# Minibinder design against the ribosomal silencing factor RsfS

The binder covers a surface of gammaproteobacterial RsfS made of a sheet, its connecting loops and a helical stretch near the C-terminus. Aromatic and aliphatic side chains mingle there with many acidic ones. The binder, an 85-residue miniprotein, meets this surface with its first two helices.

Target sequence: MDHQQLKAFVIEKVEDLKGRDIIDLDVAEKSSVTETMLICSGNSKRHVISIAENVVVEAKQAGTAPLSIEGRETGDWVLVDLGDVVLHVMQDEARDFYQLEKLWG

Starting binder sequence: SEELEELIERAGEFLVNAFERSGGDSSEMRVMLYAGRLALRLIFKLIRRAPPEEVEFYVEMAEELLEKYRAIQRILSEVEALEAQ

Folding the sequences together gives this model.
């Protein structure tokens, strides 16, 4: 899967489980480095974990196994590293606090 | 560039704020440290493309960021050792 296919794939899987407020940040756009951060919201710890786990399962089946998954124990913020694409699934409180958009945007 | 300098500064602020929010919880520290490592990865990719005369300046800034990262990582290691008891 190329970069844009991987980005579209992850967005689709987030949408399939009703992830909210999906944004993408192409951190490479200004510097010729190709990386995408995807951020979305879940309604509860259980929902956040479900969105992230679905992406993990589907990516493995598509032959793009994650490099790492962090935070599945708490469900406030789960990070799925797919290499060129990194997905952050967050509850609203954690998302508002960390404001990752400012770090990569 | 100003963008690279700003990214390094924001990554440092992120690490401090995220560590304070974690309250010493190992699961939260693992997530924030992983995110910090990804930011460091991007920063070094960008330094590689910086004008040669600016590289040393950015490396010095990034070393300060790495020190913050390592300090938090040591705390996580201590917490995980206690949890294993």
């Amino acid at each position: 899967m190329d970069h844009q296919q991987l980005k579209a794939f992850v967005i689709e899987k987030v949408e399939d489980l009703k992830g909210r407020d999906i944004i993408d940040l192409d951190v490479a756009e200004k510097s010729s480095v190709t990386e995408t951060m995807l951020i979305c919201s879940g309604n509860s710890k259980r929902h956040v974990i479900s969105i992230a786990e679905n992406v993990v399962v589907e990516a493995k089946q598509a032959g793009t196994a994650p490099l790492s998954i962090e935070g599945r124990e708490t469900g406030d913020w789960v990070l799925v590293d797919l290499g060129d694409v990194v997905l952050h699934v967050m509850q609203d409180e954690a998302r508002d606090f960390y404001q990752l958009e400012k770090l990569w945007g | 560039s100003e963008e690279l300098e700003e990214l390094i500064e924001r990554a440092g602020e992120f690490l401090v704020n995220a560590f304070e929010r974690s309250g010493g919880d190992s699961s939260e520290m693992r997530v924030m440290l992983y995110a910090g490592r990804l930011a460091l990865r991007l920063i070094f990719k960008l330094i590689r493309r910086a004008p040669p005369e600016e590289v040393e300046f950015y490396v010095e800034m990034a070393e300060e960021l790495l020190e913050k990262y390592r300090a938090i990582q040591r705390i996580l290691s201590e917490v995980e050792a206690l949890e294993a008891q």

All structures and binding effects described here are inferred by computation, not measured. Mutations are always in the binder, and each design is built on and compared with the best design so far.

## Design 1: A11I and F14Q

A first look at A11I with F14Q predicts much weaker binding. In helix 1, Ala11 only grazes the target's Leu103, while Phe14 lies against its Trp77, Tyr98, Leu100 and Leu103. The variant cannot be placed reliably on the target. Polar glutamine probably suits that hydrophobic cluster poorly, though the bulkier Ile11 may share the blame.

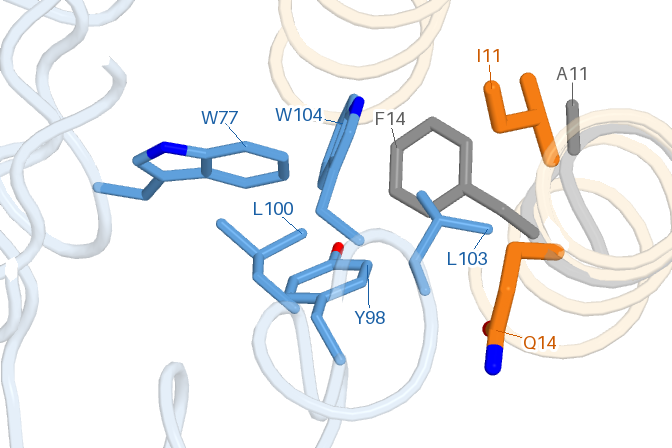
F14Q and A11I near target Trp77, Tyr98, Leu100 and Leu103, with old side chains gray, new ones orange and target residues blue. In every panel, a dashed line is a polar contact in that particular model; only those that persist from model to model count as bonds in the text.

## Design 2: F14L, Y34K and L42Y

When F14L, Y34K and L42Y are introduced, predicted binding is greatly weakened. In helix 2, Tyr34 lies across the target's Ser68, Glu70 and Leu79 and hydrogen-bonds to Asp81, while Leu42 contacts its Val27 and Trp104. No dependable complex emerges. Leucine may underfill the Phe14 site or tyrosine may crowd the Leu42 site, but the three effects cannot be separated.

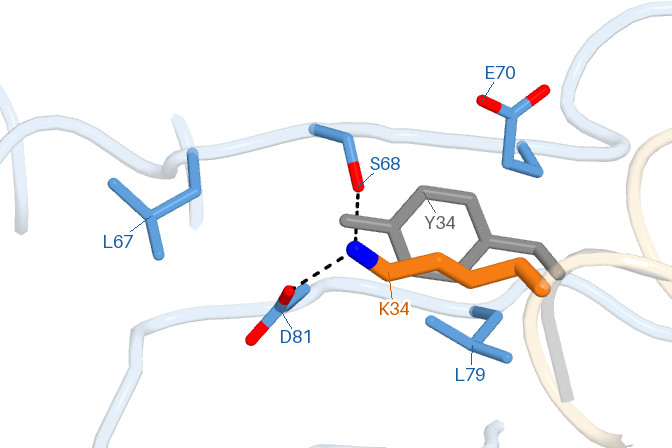
Y34K beside target Ser68, Glu70, Leu79 and Asp81.

## Design 3: R10W

The modeled complex suggests that R10W hardly changes binding. Arg10, in helix 1, hydrogen-bonds to the backbone of the target's Lys102 and rests against Lys102 and Leu103. Tryptophan keeps only the Leu103 contact, so the hydrogen bond appears dispensable. The starting design stays in place.

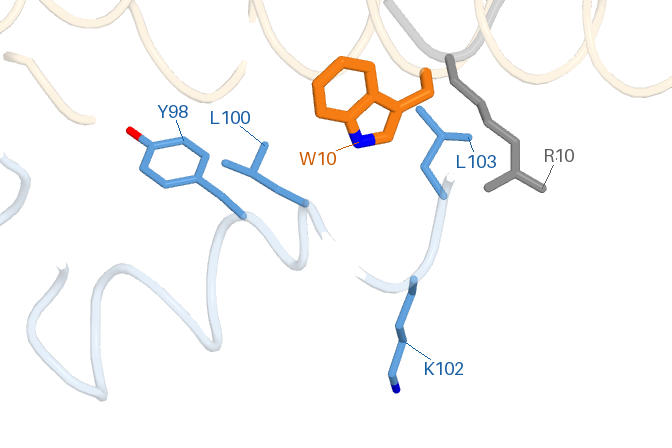
R10W near target Lys102 and Leu103.

## Design 4: D25A

By prediction, D25A is a large loss for binding. Asp25, in the loop before helix 2, only brushes the target's Thr74, and alanine makes no lasting contact. Yet the binder shifts, and its Phe14 and Arg21 both leave the target's Tyr98. So slight a direct contact does not explain this. Aspartate often caps the start of a helix, so it may be holding the binder in shape.

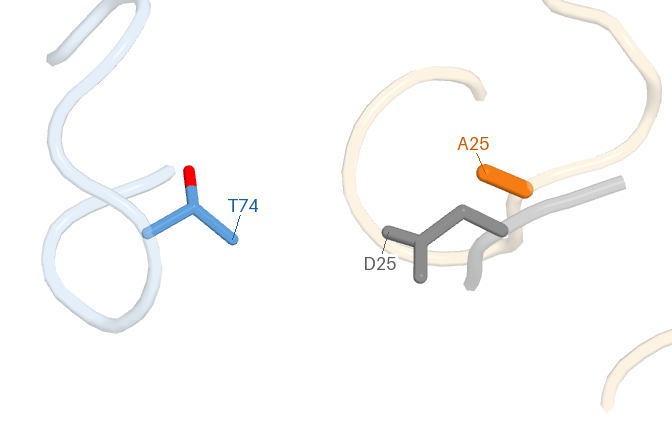
D25A near target Thr74.

## Design 5: F14R and K45R

The model suggests that F14R with K45R leaves affinity far lower than before. Lys45, in helix 2, touches the target's Val33 and forms a salt bridge with Glu35. The variant finds no trustworthy placement. K45R preserves the charge, so the likelier culprit is F14R, which brings a charge to the hydrophobic cluster.

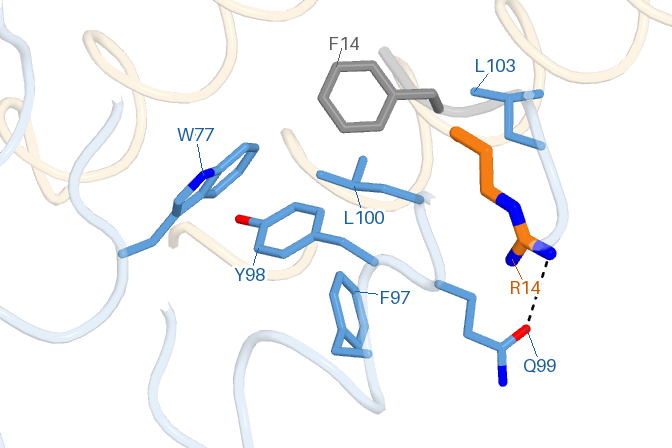
F14R among target Trp77, Tyr98, Leu100 and Leu103.

## Design 6: L38D and L42F

For the L38D and L42F variant, computed binding falls far below the best design so far. Leu38, in helix 2, nestles against the target's Leu79, Val86 and Trp104. The new binding mode is unresolved. Burying aspartate there, close to the target's Asp81, would plausibly be costly, and Phe42 may add crowding.

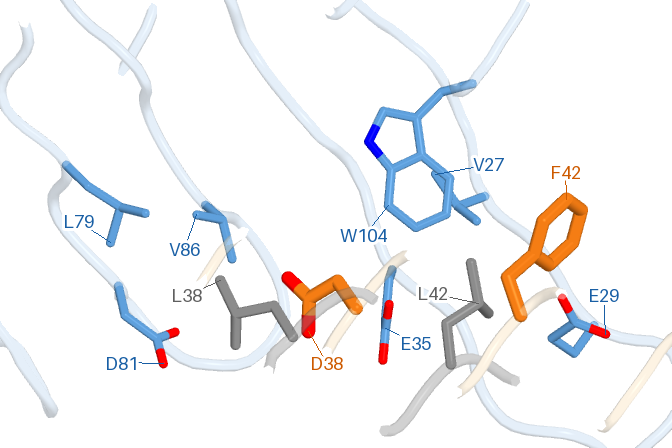
L42F and L38D near target Val27, Leu79, Asp81, Val86 and Trp104.

## Design 7: L7F, N17H and S27E

At first pass, L7F, N17H and S27E together seem to help predicted binding. In helix 1, Phe7 keeps leucine's contact with the target's Leu103 and also reaches Trp104, while His17, like asparagine, only skims Phe97. In helix 2, Ser27 grazes the target's Glu73 and Thr74. Glu27 rests against both and hydrogen-bonds to the Gly71 backbone, despite sharing Glu73's charge.

Added aromatic packing and the new hydrogen bond could each contribute. All three mutations carry forward as the best design so far.

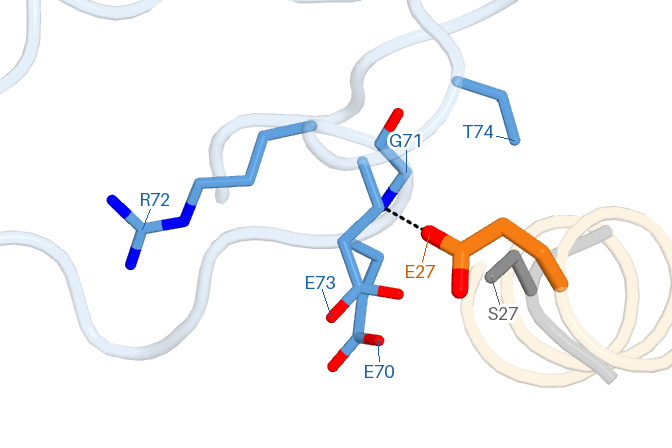
S27E beside target Gly71, Glu73 and Thr74.

## Design 8: R21Y

With R21Y introduced, modeled binding is essentially unchanged. Arg21, in helix 1, lies against the target's Phe97, and tyrosine touches both Phe97 and Tyr98. Elsewhere, the binder's Arg41 loses its salt bridge to the target's Glu35, which may offset the added packing. Arg21 is retained.

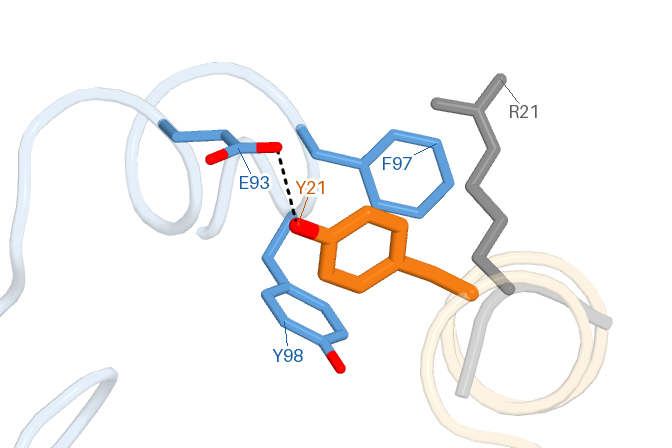
R21Y near target Phe97 and Tyr98.

## Design 9: H17K and Y34A

The modeled complex suggests that H17K with Y34A tightens binding. Where histidine only skims the target's Phe97, Lys17 lies along it and hydrogen-bonds to its backbone. Ala34 keeps just the Glu70 contact, giving up Ser68, Leu79 and the hydrogen bond to Asp81. The binder's Phe14 regains Tyr98, a contact lost in design 7, while its Glu27 leaves Gly71.

Tyr34 is evidently dispensable here, despite its extensive contacts. Lysine's reach or the room left by alanine could account for the gain. Both mutations are kept.

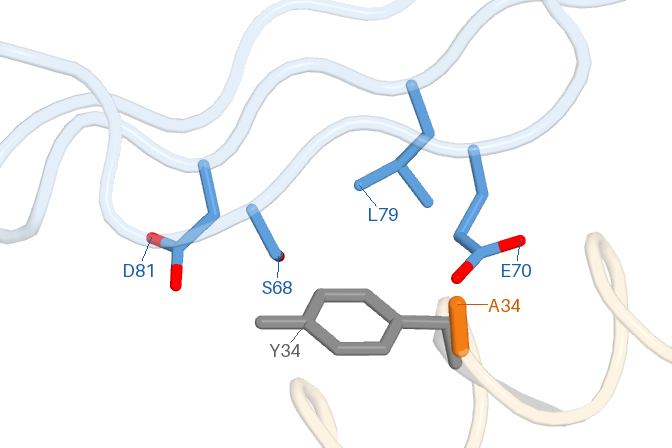
Y34A beside target Ser68, Glu70, Leu79 and Asp81.

## Design 10: E28S

As modeled, E28S is a non-event for binding. Glu28, in helix 2, sits near the target's like-charged Asp76, whereas serine has no stable partner. Any repulsion is probably weak, perhaps screened by water, and Glu28 stays.

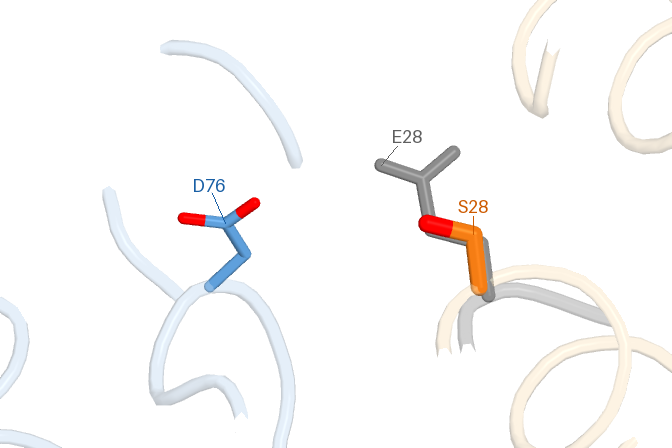
E28S near target Asp76.

## Design 11: V31W

The model suggests that V31W leaves affinity much lower. Val31, in helix 2, fits against the target's Glu70 and Trp77. With tryptophan, no convincing complex forms, probably because the large ring keeps the helix from settling onto the sheet.

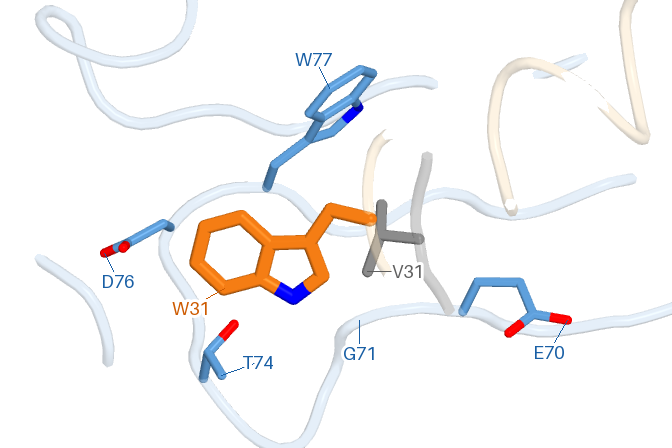
V31W near target Glu70 and Trp77.

## Design 12: E6R

For the E6R variant, predicted binding shows a gain over the best design so far. Glu6, in helix 1, has no persistent contact, and arginine only brushes the target's last residue, Gly105. The binder's Ser1 gains a hydrogen bond to the target's Glu29, and Leu42 reaches Thr34, while Val31 leaves Glu70.

The direct contact explains little. Reversing the charge may suit this acidic target and its nearby C-terminal carboxylate. E6R carries forward.

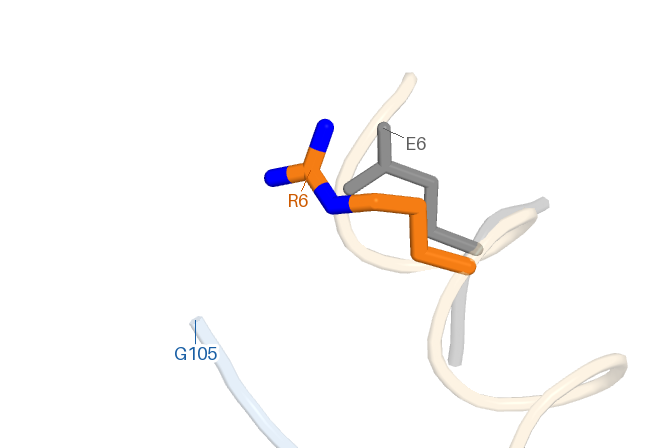
E6R near target Gly105.

## Design 13: L38R

A quick assessment of L38R predicts that it hurts binding badly. Leu38 now sits against the target's Leu79, Asp81 and Val86, and the arginine variant has no reliable placement. Although arginine could in principle pair with Asp81, both charges tried here accompany large losses, suggesting that the site needs a nonpolar side chain.

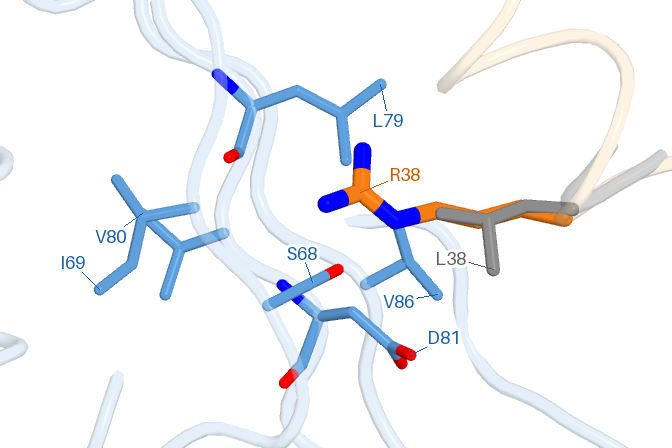
L38R, with the variant laid onto the earlier design's pose, near target Leu79, Asp81 and Val86.

## Design 14: L4F and L42M

When L4F and L42M are introduced, binding is predicted to weaken sharply. Leu4, in helix 1, grazes the target's Glu29 and Trp104, whereas Phe4 lies against Ser31. Met42 keeps Val27 and Glu35 but trades Thr34 for Val33 and Trp104. The binder's Ser1 loses its hydrogen bond to Glu29, and its Glu3 leaves Trp104. These changes do not clearly explain so large a loss, and either mutation could be responsible.

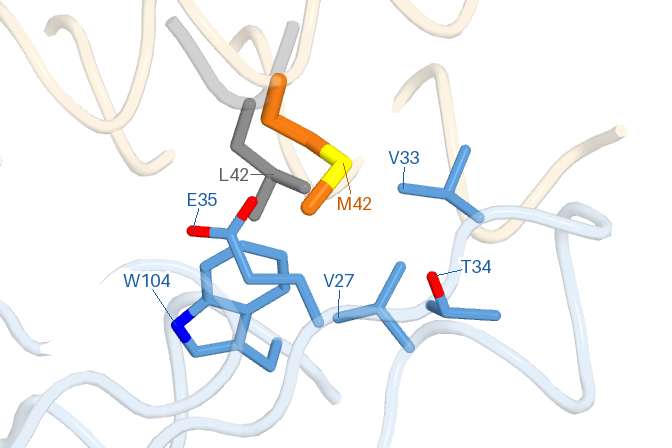
L42M among target Val27, Val33, Thr34, Glu35 and Trp104.

## Design 15: V31F

The modeled complex suggests that V31F loosens binding severely. Val31 rests on the target's Trp77, and with phenylalanine the binder's position becomes uncertain. As with V31W, the likely reason is too little room for an aromatic ring.

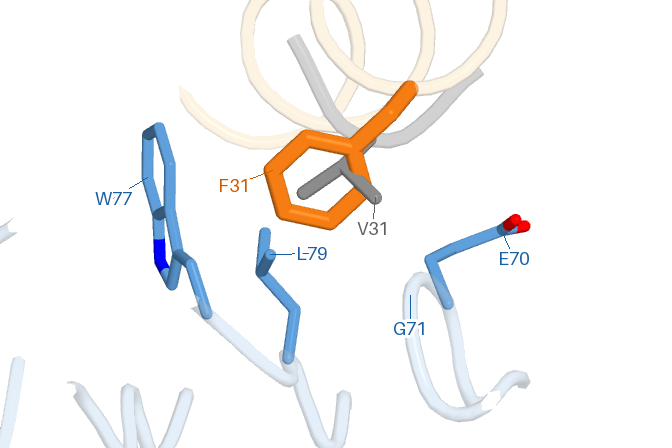
V31F near target Glu70, Trp77 and Leu79.

## Design 16: F7A, R10F and M32P

Taken together, F7A, R10F and M32P make little difference to predicted binding. Ala7 keeps the target's Trp104 but loses Leu103. Phe10 lies against Lys102 and Leu103 without arginine's hydrogen bonds to their backbones. In helix 2, Pro32 presses on Trp77, which methionine only brushes. New packing may balance what is lost, and none of the three is kept.

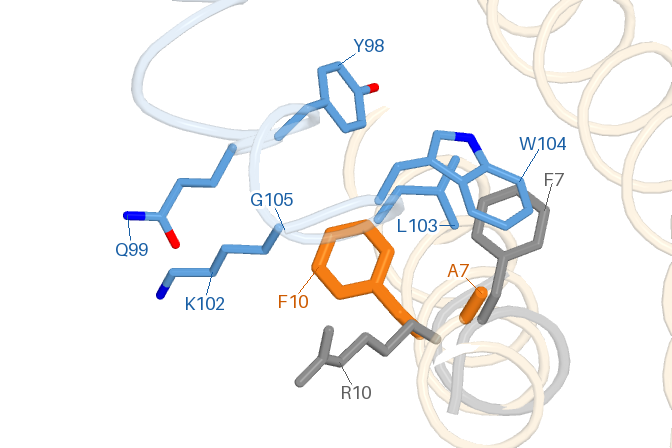
R10F and F7A near target Lys102, Leu103 and Trp104.

## Design 17: A18Y and R49I

The model suggests that A18Y with R49I leaves affinity far lower. Ala18, in helix 1, sits snugly against the target's Tyr98, which the larger tyrosine hardly contacts. Arg49, in helix 2, hydrogen-bonds to the target's Ser32 and Thr34, while isoleucine instead leans on Ser31 and Val33. Poor fit at position 18, the lost hydrogen bonds, or both may be responsible.

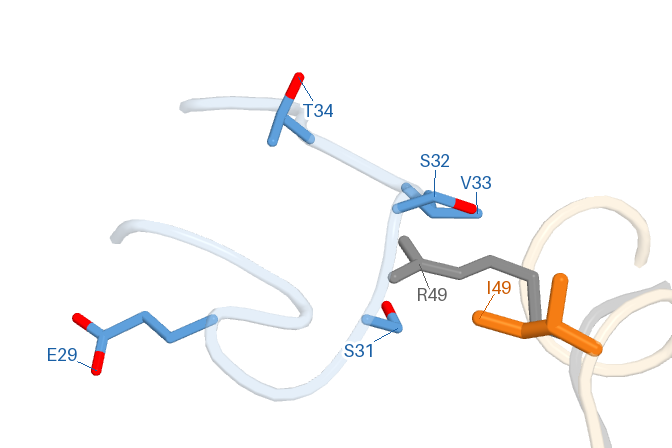
R49I near target Ser31, Ser32, Val33 and Thr34.

## The resulting binder

Design 12 is the best overall, carrying E6R, L7F, N17K, S27E and Y34A relative to the start. Its predicted binding is far better than the starting design's, and its interface is modeled with confidence.

Final binder sequence: SEELERFIERAGEFLVKAFERSGGDSEEMRVMLAAGRLALRLIFKLIRRAPPEEVEFYVEMAEELLEKYRAIQRILSEVEALEAQ

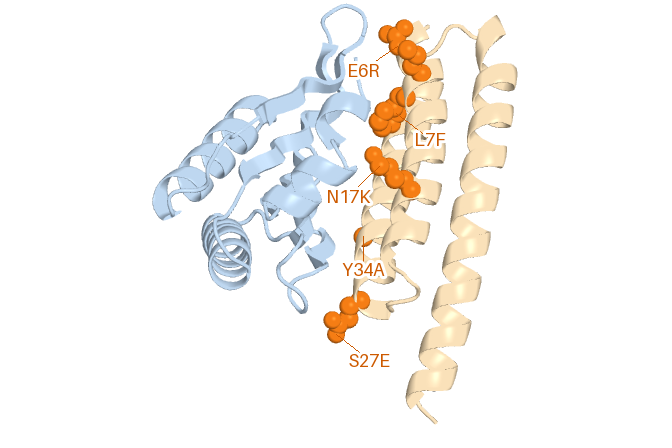
The final complex, with the target pale blue, the binder pale orange and side chains that differ from the start as orange spheres.

## What RsfS wants from a binder

The predictions favor a closely fitted hydrophobic center. Binder Phe14 covers the target's Trp77, Tyr98 and Leu100, compact Val31 and Ala35 rest on Trp77, and small Ala18 meets Tyr98. Leu38 sits against the target's Leu79 and Val86, and Leu42 against Val27. The evidence for Phe14, Ala18 and Leu42 comes only from combined mutations, and Ala35 is untested.

Around this center, the models favor long, basic side chains: binder Arg6 near the target's C-terminus, Lys17 at the Phe97 backbone, Arg41 and Lys45 at Glu35, and Arg49 at Ser32 and Thr34. Of these, only Arg6 is tested alone. Binder positions 10, 21 and 28 tolerate the substitutions tried, and alanine suffices at 34.

The predictions argue against aromatic bulk at binder position 31, charge at 38, and replacing Phe14 or Leu42. They also favor keeping the binder's loop residue Asp25, although it has almost no contact with the target.